# Mutating a nanobody against a DAGKc domain-containing protein

The target was a DAGKc domain-containing protein from Alphaproteobacteria, possibly a single domain of it: MIAPSVLDEILVFVNAQGGSADVVPKLREQWASIHFTHCFEDELCLEKPVREGDTANVYVVDGSEHCMKITSDPDFATGVLIAELSE

The starting nanobody, numbered sequentially rather than by an antibody scheme, was: QVQLVESGGSLVQPGGSLRLSCAASGRTSAVFVMGWFRQAPGKEREFVAAILWIFDTENYADSAKGRFTLSRDNTKNTVYLQMNSLKPDDTAVYYCAAGRLNIDDRDPEDYAYWGQGTQVTVSS

Structure prediction before any mutation:
């Protein structure tokens, strides 16, 4: 579960720091209980982000024991995916 | 495009150990899970172990639990499978596989990228 206010804070942080892979270690320092990773937006297909930013979109990921899925519901998510936008 | 290269397969005696490696190259940002599968002659390809990138979580088949350990090198897109207490039943070609999101890590049909395989033989 990731609170909407935490997603807002993550978006602000990512907008300030930039959406490159370098942001992931910084995010992990700020929110140690959240699993962060990075990809490029064009590697995702037909998915809606929970937050849209200046240089990256934010997705949440629901990880069951053997399955890993992007979800639109942060109540079931423990992972955050930072998807870098290309210009 | 992601390329996977396995290494480390060998002939060992029962009770022995091997360490397999799988190096990923190409557009590796598309990889969210890496797994190991194996196939013995005349049998179906079966799940051995997988690591889920986002959650840093390792899943193992029942036959591997307690004997095999996954690890990864965070600076190189490489995973390792440490295999201890090997048995003749572990003899197979071991394949590295890589997948995207929205998959079941046990299902070989869900993995988009595959290596060529490395032979492990445990001879009594």
């Amino acid at each position: 579960m990731i609170a909407p206010s935490v997603l807002d804070e993550i978006l602000v942080f990512v907008n300030a720091q930039g959406g490159s892979a370098d942001v992931v270690p910084k995010l992990r320092e700020q929110w140690a209980s959240i699993h962060f990773t990075h990809c490029f937006e064009d590697e995702l297909c037909l998915e809606k982000p929970v937050r849209e930013g200046d240089t990256a979109n934010v997705y949440v990921v629901d990880g069951s024991e053997h399955c890993m899925k992007i979800t639109s519901d942060p109540d079931f998510a423990t992972g955050v995916l930072i998807a870098e936008l290309s210009e | 495009q992601v390329q996977l290269v396995e290494s480390g397969g060998s002939l060992v005696q029962p009770g022995g150990s091997l360490r397999l490696s799988c190096a990923a190259s190409g557009r590796t940002s598309a990889v969210f899970v890496m797994g190991w599968f194996r196939q013995a002659p005349g049998k179906e390809r079966e799940f051995v172990a997988a690591i889920l990138w986002i959650f840093d979580t390792e899943n193992y088949a029942d036959s591997a639990k307690g004997r095999f350990t996954l690890s990864r090198d965070n600076t190189k897109n490489t995973v390792y499978l440490q295999m201890n207490s090997l048995k003749p039943d572990d003899t197979a070609v071991y394949y590295c596989a890589a997948g995207r999101l929205n998959i079941d890590d046990r299902d070989p049909e869900d993995y988009a990228y595959w290596g060529q395989g490395t032979q492990v033989t445990v001879s009594s």

All structures and binding outcomes here were computed, not measured.

## Phe55 to Ser

In the starting design, the first template, CDR2 residue Phe55 lay against target His35, Val61, Asp62, Gly63, Met68, Thr78 and Gly79. Serine was predicted to be deleterious. The complex could not be modelled reliably, perhaps because so small a side chain left this broad patch uncovered.

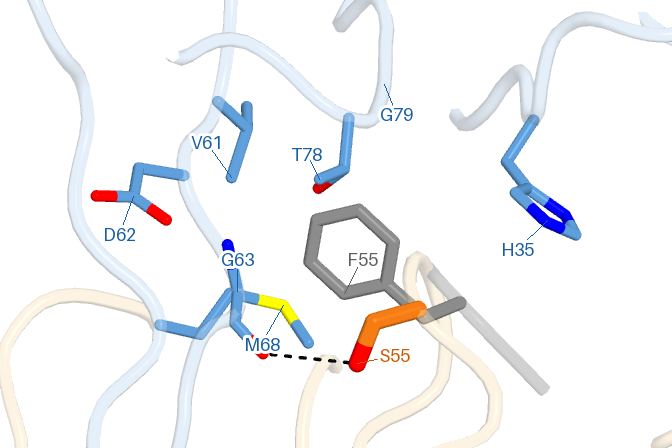
Phe55 to Ser near target His35, Val61 and Met68, with the old side chain gray, the new one orange and target residues blue. Dashes in these pictures mark polar contacts in a single prediction; the text goes by what most predictions agree on, which may be fewer bonds.

## Leu52 to Tyr

Leu52, also in CDR2, rested on target Met68. Its replacement by tyrosine was predicted to be deleterious. The binding mode became uncertain, and a rigid ring may have fitted this space poorly.

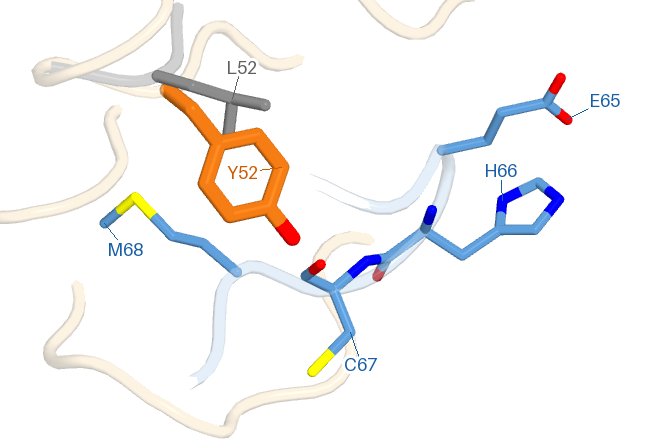
Leu52 to Tyr beside target Glu65, His66, Cys67 and Met68.

## Arg27 to Tyr and Ser29 to Tyr

In CDR1, Arg27 formed salt bridges with target Asp42 and Glu43, while Ser29 touched target Phe40 and hydrogen-bonded to Glu43. The pair of tyrosines was predicted to be deleterious. No dependable placement emerged; losing the positive charge beside an acidic helix may have contributed.

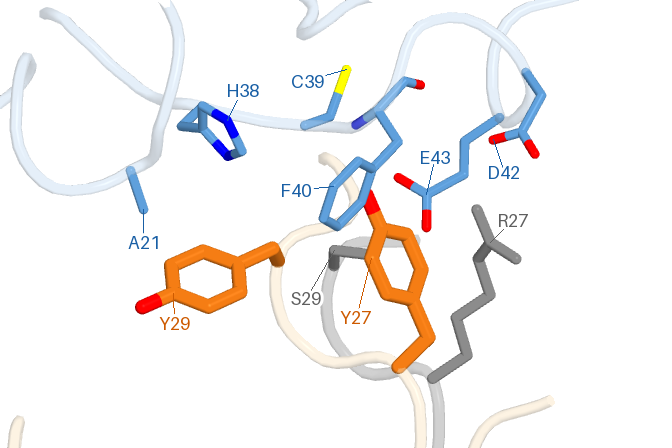
Arg27 to Tyr and Ser29 to Tyr, overlaid on the template's pose, near target Phe40, Asp42 and Glu43.

## Phe55 to Asp

Aspartate replaced the ring that covered the target patch around Val61 and Met68. The predicted effect was deleterious, and the nanobody's position was unresolved. Like serine, aspartate probably offered too little nonpolar surface, and its charge would lie near target Asp62.

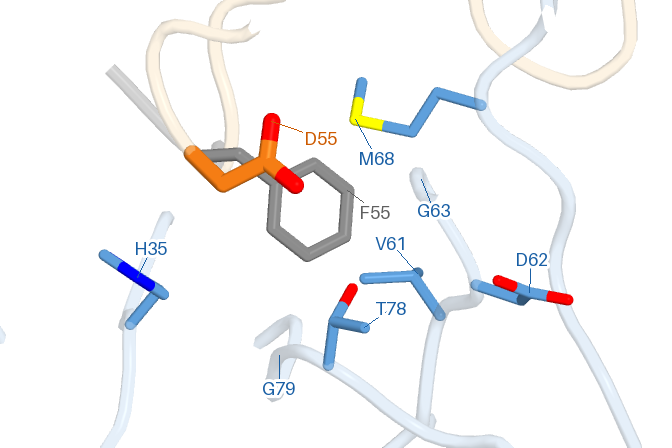
Phe55 to Asp among target His35, Val61, Asp62 and Met68.

## Leu101 to Ile

CDR3 residue Leu101 contacted target Met68 and Ile70. Isoleucine was predicted to be beneficial, and this design became the template. It kept both partners, while binder Asn59 gained packing against target Glu65 and binder Ile103 against Met68. Branching nearer the backbone may have settled the loop more favorably.

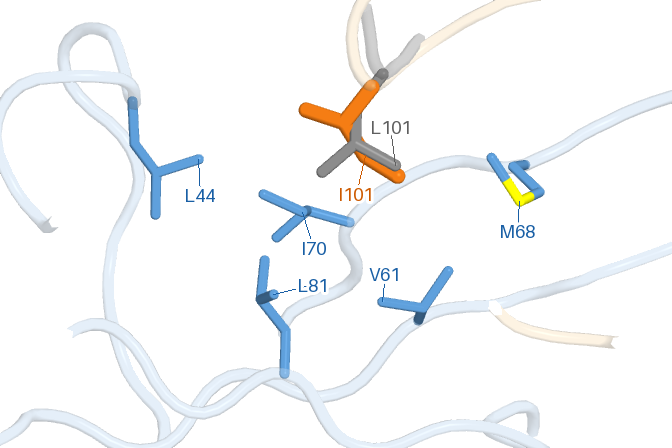
Leu101 to Ile near target Met68 and Ile70.

## Ala30 to Leu and Asn102 to Leu

Ala30 in CDR1 touched target Glu43. Asn102 in CDR3 hydrogen-bonded to target Glu47 and the Ile70 backbone, and paired its own backbone with that of Met68. Together, the leucines were predicted to be strongly deleterious. No trustworthy complex resulted. Leucine cannot make asparagine's side-chain hydrogen bonds, although crowding at position 30 was also possible.

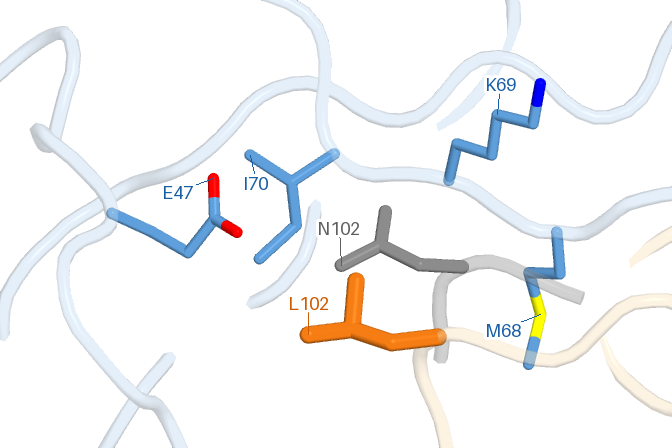
Asn102 to Leu near target Glu47, Met68 and Ile70.

## Asn102 to Ser and Asp104 to Pro

This design shortened Asn102, the partner of target Glu47, and replaced Asp104, which lay against target Cys67. The combination was predicted to be highly deleterious, leaving the pose in doubt. Serine may have fallen short of asparagine's partners, or proline may have distorted CDR3's backbone pairing with the target.

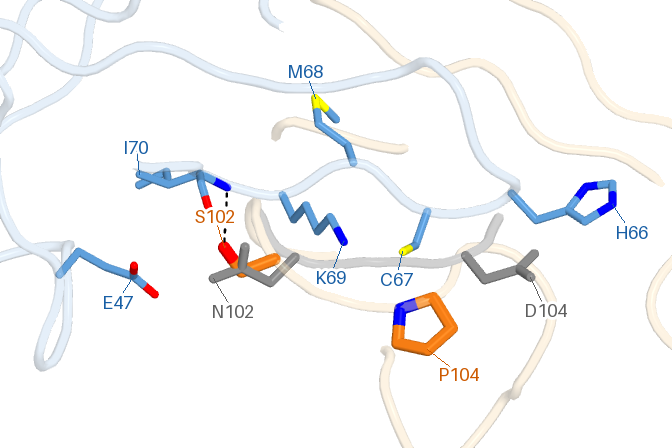
Asn102 to Ser and Asp104 to Pro along target Glu47, Cys67, Met68 and Ile70.

## Arg100 to Phe and Asp105 to Gly

Within CDR3, Arg100 only grazed target Glu43, whereas Asp105 held target His66 through packing and both backbone and side-chain hydrogen bonds. A strongly deleterious effect was predicted. Without a reliable structure the cause remained open, but glycine may have loosened the loop.

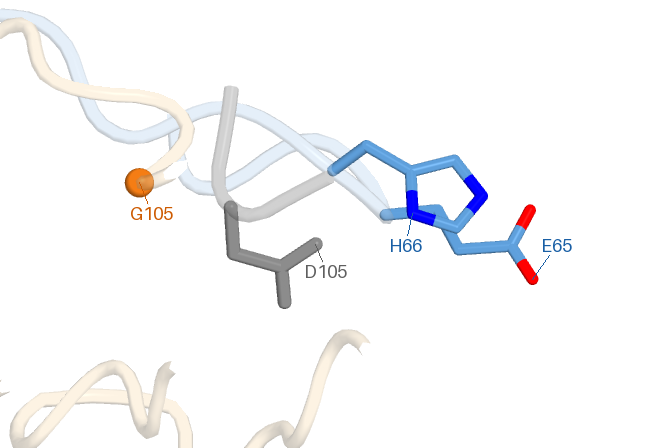
Asp105 to Gly beside target Glu65 and His66.

## Phe55 to Trp and Asp105 to Gly

Here the ring over target Val61 and Met68 was enlarged, and the side chain contacting target His66 was removed. This pairing too was predicted to be severely deleterious, with no well-defined binding mode. The recurrence cast suspicion on glycine, though it was never tested alone.

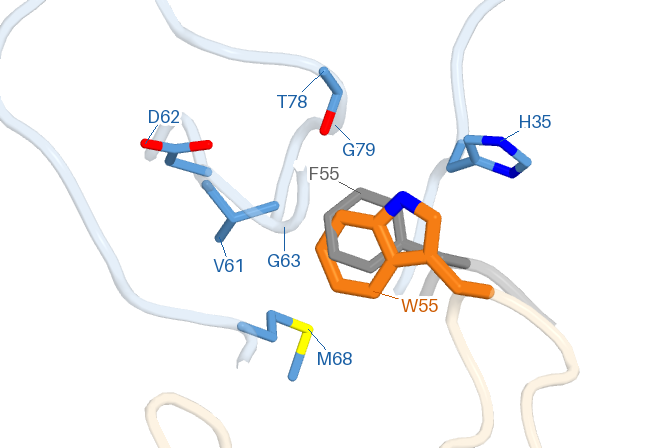
Phe55 to Trp near target His35, Val61 and Met68.

## Phe32 to Trp and Phe55 to Trp

Phe32 in CDR1 sat against target Cys39, Met68 and Leu81, sharing Met68 with binder Phe55. Enlarging both rings was predicted to be deleterious. The nanobody could not be placed with confidence, possibly because one or both tryptophans were too bulky.

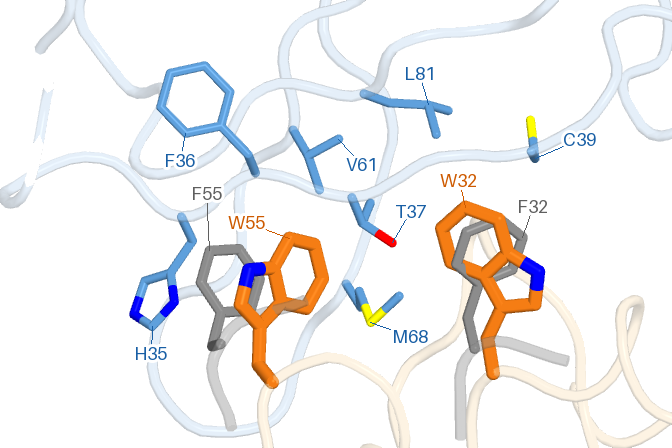
Phe32 to Trp and Phe55 to Trp around target His35, Cys39, Met68 and Leu81.

## Ile103 to Tyr

Ile103 in CDR3 touched target Met68 and shared a backbone hydrogen bond with it. Tyrosine was predicted to be deleterious. The modelled arrangement was unreliable and offered no clear explanation, since tyrosine can in principle make the same bond.

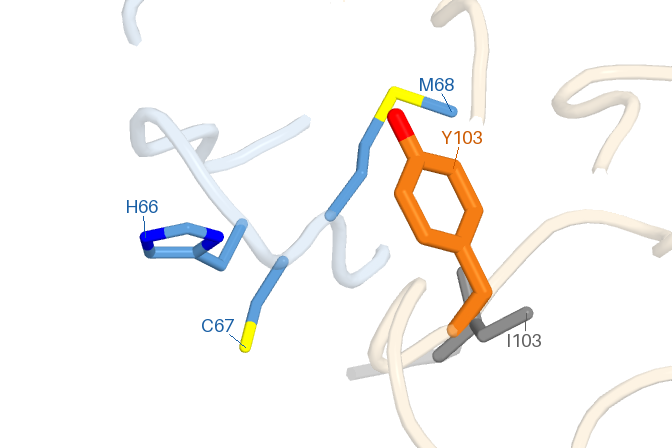
Ile103 to Tyr beside target His66, Cys67 and Met68.

## Leu52 to Lys and Ile54 to Met

Leu52 contacted only target Met68, and its CDR2 neighbor Ile54 contacted target Thr37, Val61 and Met68. These mutations were predicted to be strongly beneficial, and both entered the template.

Lys52 still touched Met68 but also hydrogen-bonded to the target backbone at Gly63, Glu65 and Cys67. Met54 kept isoleucine's partners, extended to target His35, Gly79 and Val80, and made a backbone hydrogen bond to His35. Binder Val33 gained contact with Met68, while binder Phe55, Asn59 and Ile103 lost some packing. Flexible reach probably suited both sites, with lysine's amine meeting backbone carbonyls as tyrosine's ring could not, but neither mutation could be credited alone.

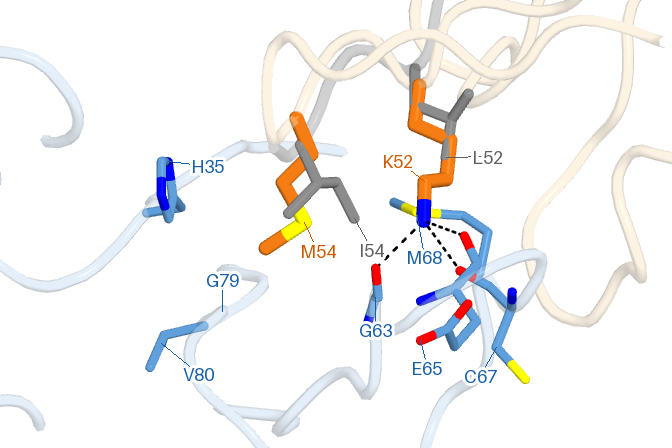
Leu52 to Lys and Ile54 to Met among target His35, Gly63, Glu65, Cys67 and Met68.

## Asn102 to Asp and Ile103 to Tyr

Both original residues paired with the backbone of target Met68, and Asn102 also bonded to target Glu47 and Ile70. The double mutation was predicted to be markedly deleterious. Asp102 kept the Ile70 bond and touched target Lys69, but lost the Met68 pairing and brought a negative charge close to Glu47. Tyr103 kept its pairing and lay against target Cys67 and Met68, while binder Lys52 lost its bonds to target Gly63 and Cys67 and gained one to Ser64. Repulsion probably contributed, although tyrosine had already been unfavorable alone.

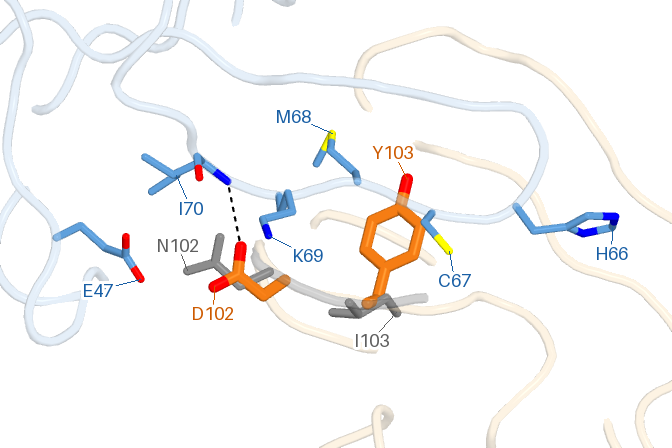
Asn102 to Asp and Ile103 to Tyr near target Glu47, Cys67, Met68 and Lys69.

## Ser29 to Phe and Ile101 to Tyr

Ser29 touched target Phe40 and hydrogen-bonded to Glu43; Ile101 now contacted target Val61, Met68 and Ile70. The predicted effect was strongly deleterious. Phe29 lay against Phe40 and Glu43 without the hydrogen bond. Tyr101 kept Ile70 but left Val61 and Met68 for target Leu44, Glu47 and the Cys45 backbone. Binder Ala30 and Phe32 also lost contacts, suggesting that the added bulk disturbed the fit.

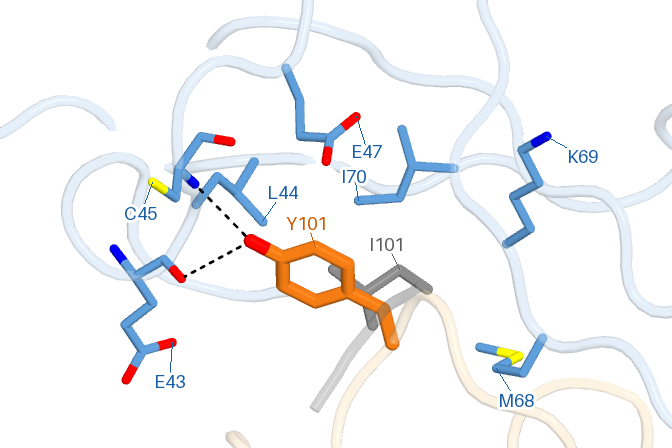
Ile101 to Tyr near target Leu44, Cys45, Glu47, Met68 and Ile70.

## Trp53 to Leu and Asp105 to Val

Trp53 in CDR2 had no consistent target partner, while Asp105 packed and hydrogen-bonded with target His66. This design was predicted to be beneficial and became the template. Leu53 likewise made no lasting contact. Val105 retained the packing and backbone bond, so the side-chain bond appeared dispensable. Binder Met54 gained contact with target Phe36 and lost its bond to His35. The contacts did not clearly explain the gain, though valine, unlike glycine, favors an extended backbone.

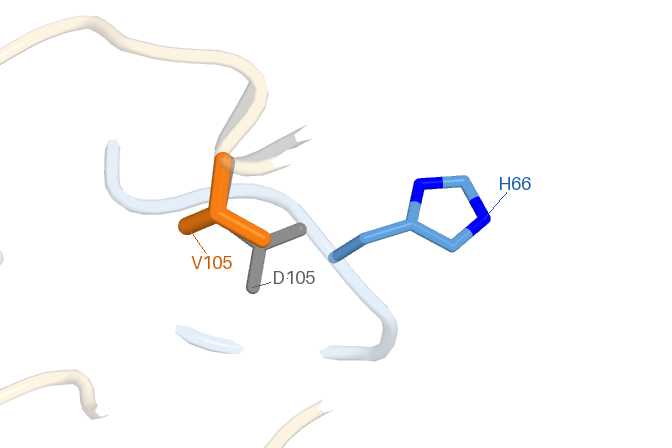
Asp105 to Val beside target His66.

## Phe55 to Leu

Phe55 covered target His35, Val61, Gly63, Met68, Thr78 and Gly79. Leucine was predicted to be deleterious. It kept His35, Gly63 and Met68 but lost the rest, although binder Met54 gained target Leu81. Nonpolar character was apparently insufficient without the ring's breadth.

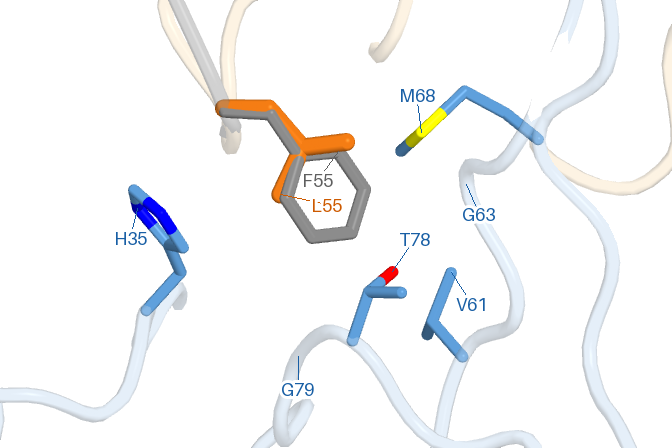
Phe55 to Leu among target His35, Val61, Met68, Thr78 and Gly79.

## The resulting design

The best design carried Lys52, Leu53, Met54, Ile101 and Val105. Its interface was confidently modelled, and its predicted binding was far better than at the start: QVQLVESGGSLVQPGGSLRLSCAASGRTSAVFVMGWFRQAPGKEREFVAAIKLMFDTENYADSAKGRFTLSRDNTKNTVYLQMNSLKPDDTAVYYCAAGRINIDVRDPEDYAYWGQGTQVTVSS

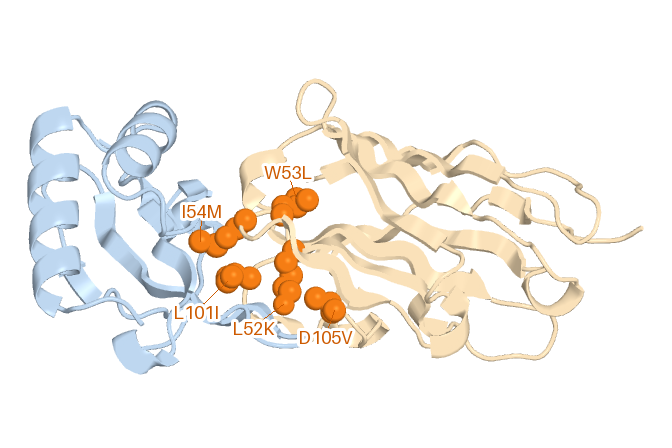
The final complex, with the target pale blue, the binder pale orange and mutated side chains as orange spheres.

## What the target wants from a binder

The predictions favored nonpolar packing around target Met68, with phenylalanine at binder positions 32 and 55, methionine at 54 and isoleucine at 101. Alongside this, they favored hydrogen bonds to the target backbone, from the Lys52 side chain and the CDR3 main chain at Asn102, Ile103 and Val105. At the acidic edge, the preferred designs kept binder Arg27 and Ser29 facing target Glu43, and a neutral donor, Asn102, facing Glu47.

The predictions disfavored smaller residues at 55 and tyrosine at 52 or 103. With less certainty, because these mutations came in pairs, they also argued against larger aromatics at 29, 32, 55 and 101, glycine at 105, and replacing Asn102, particularly with a negative charge.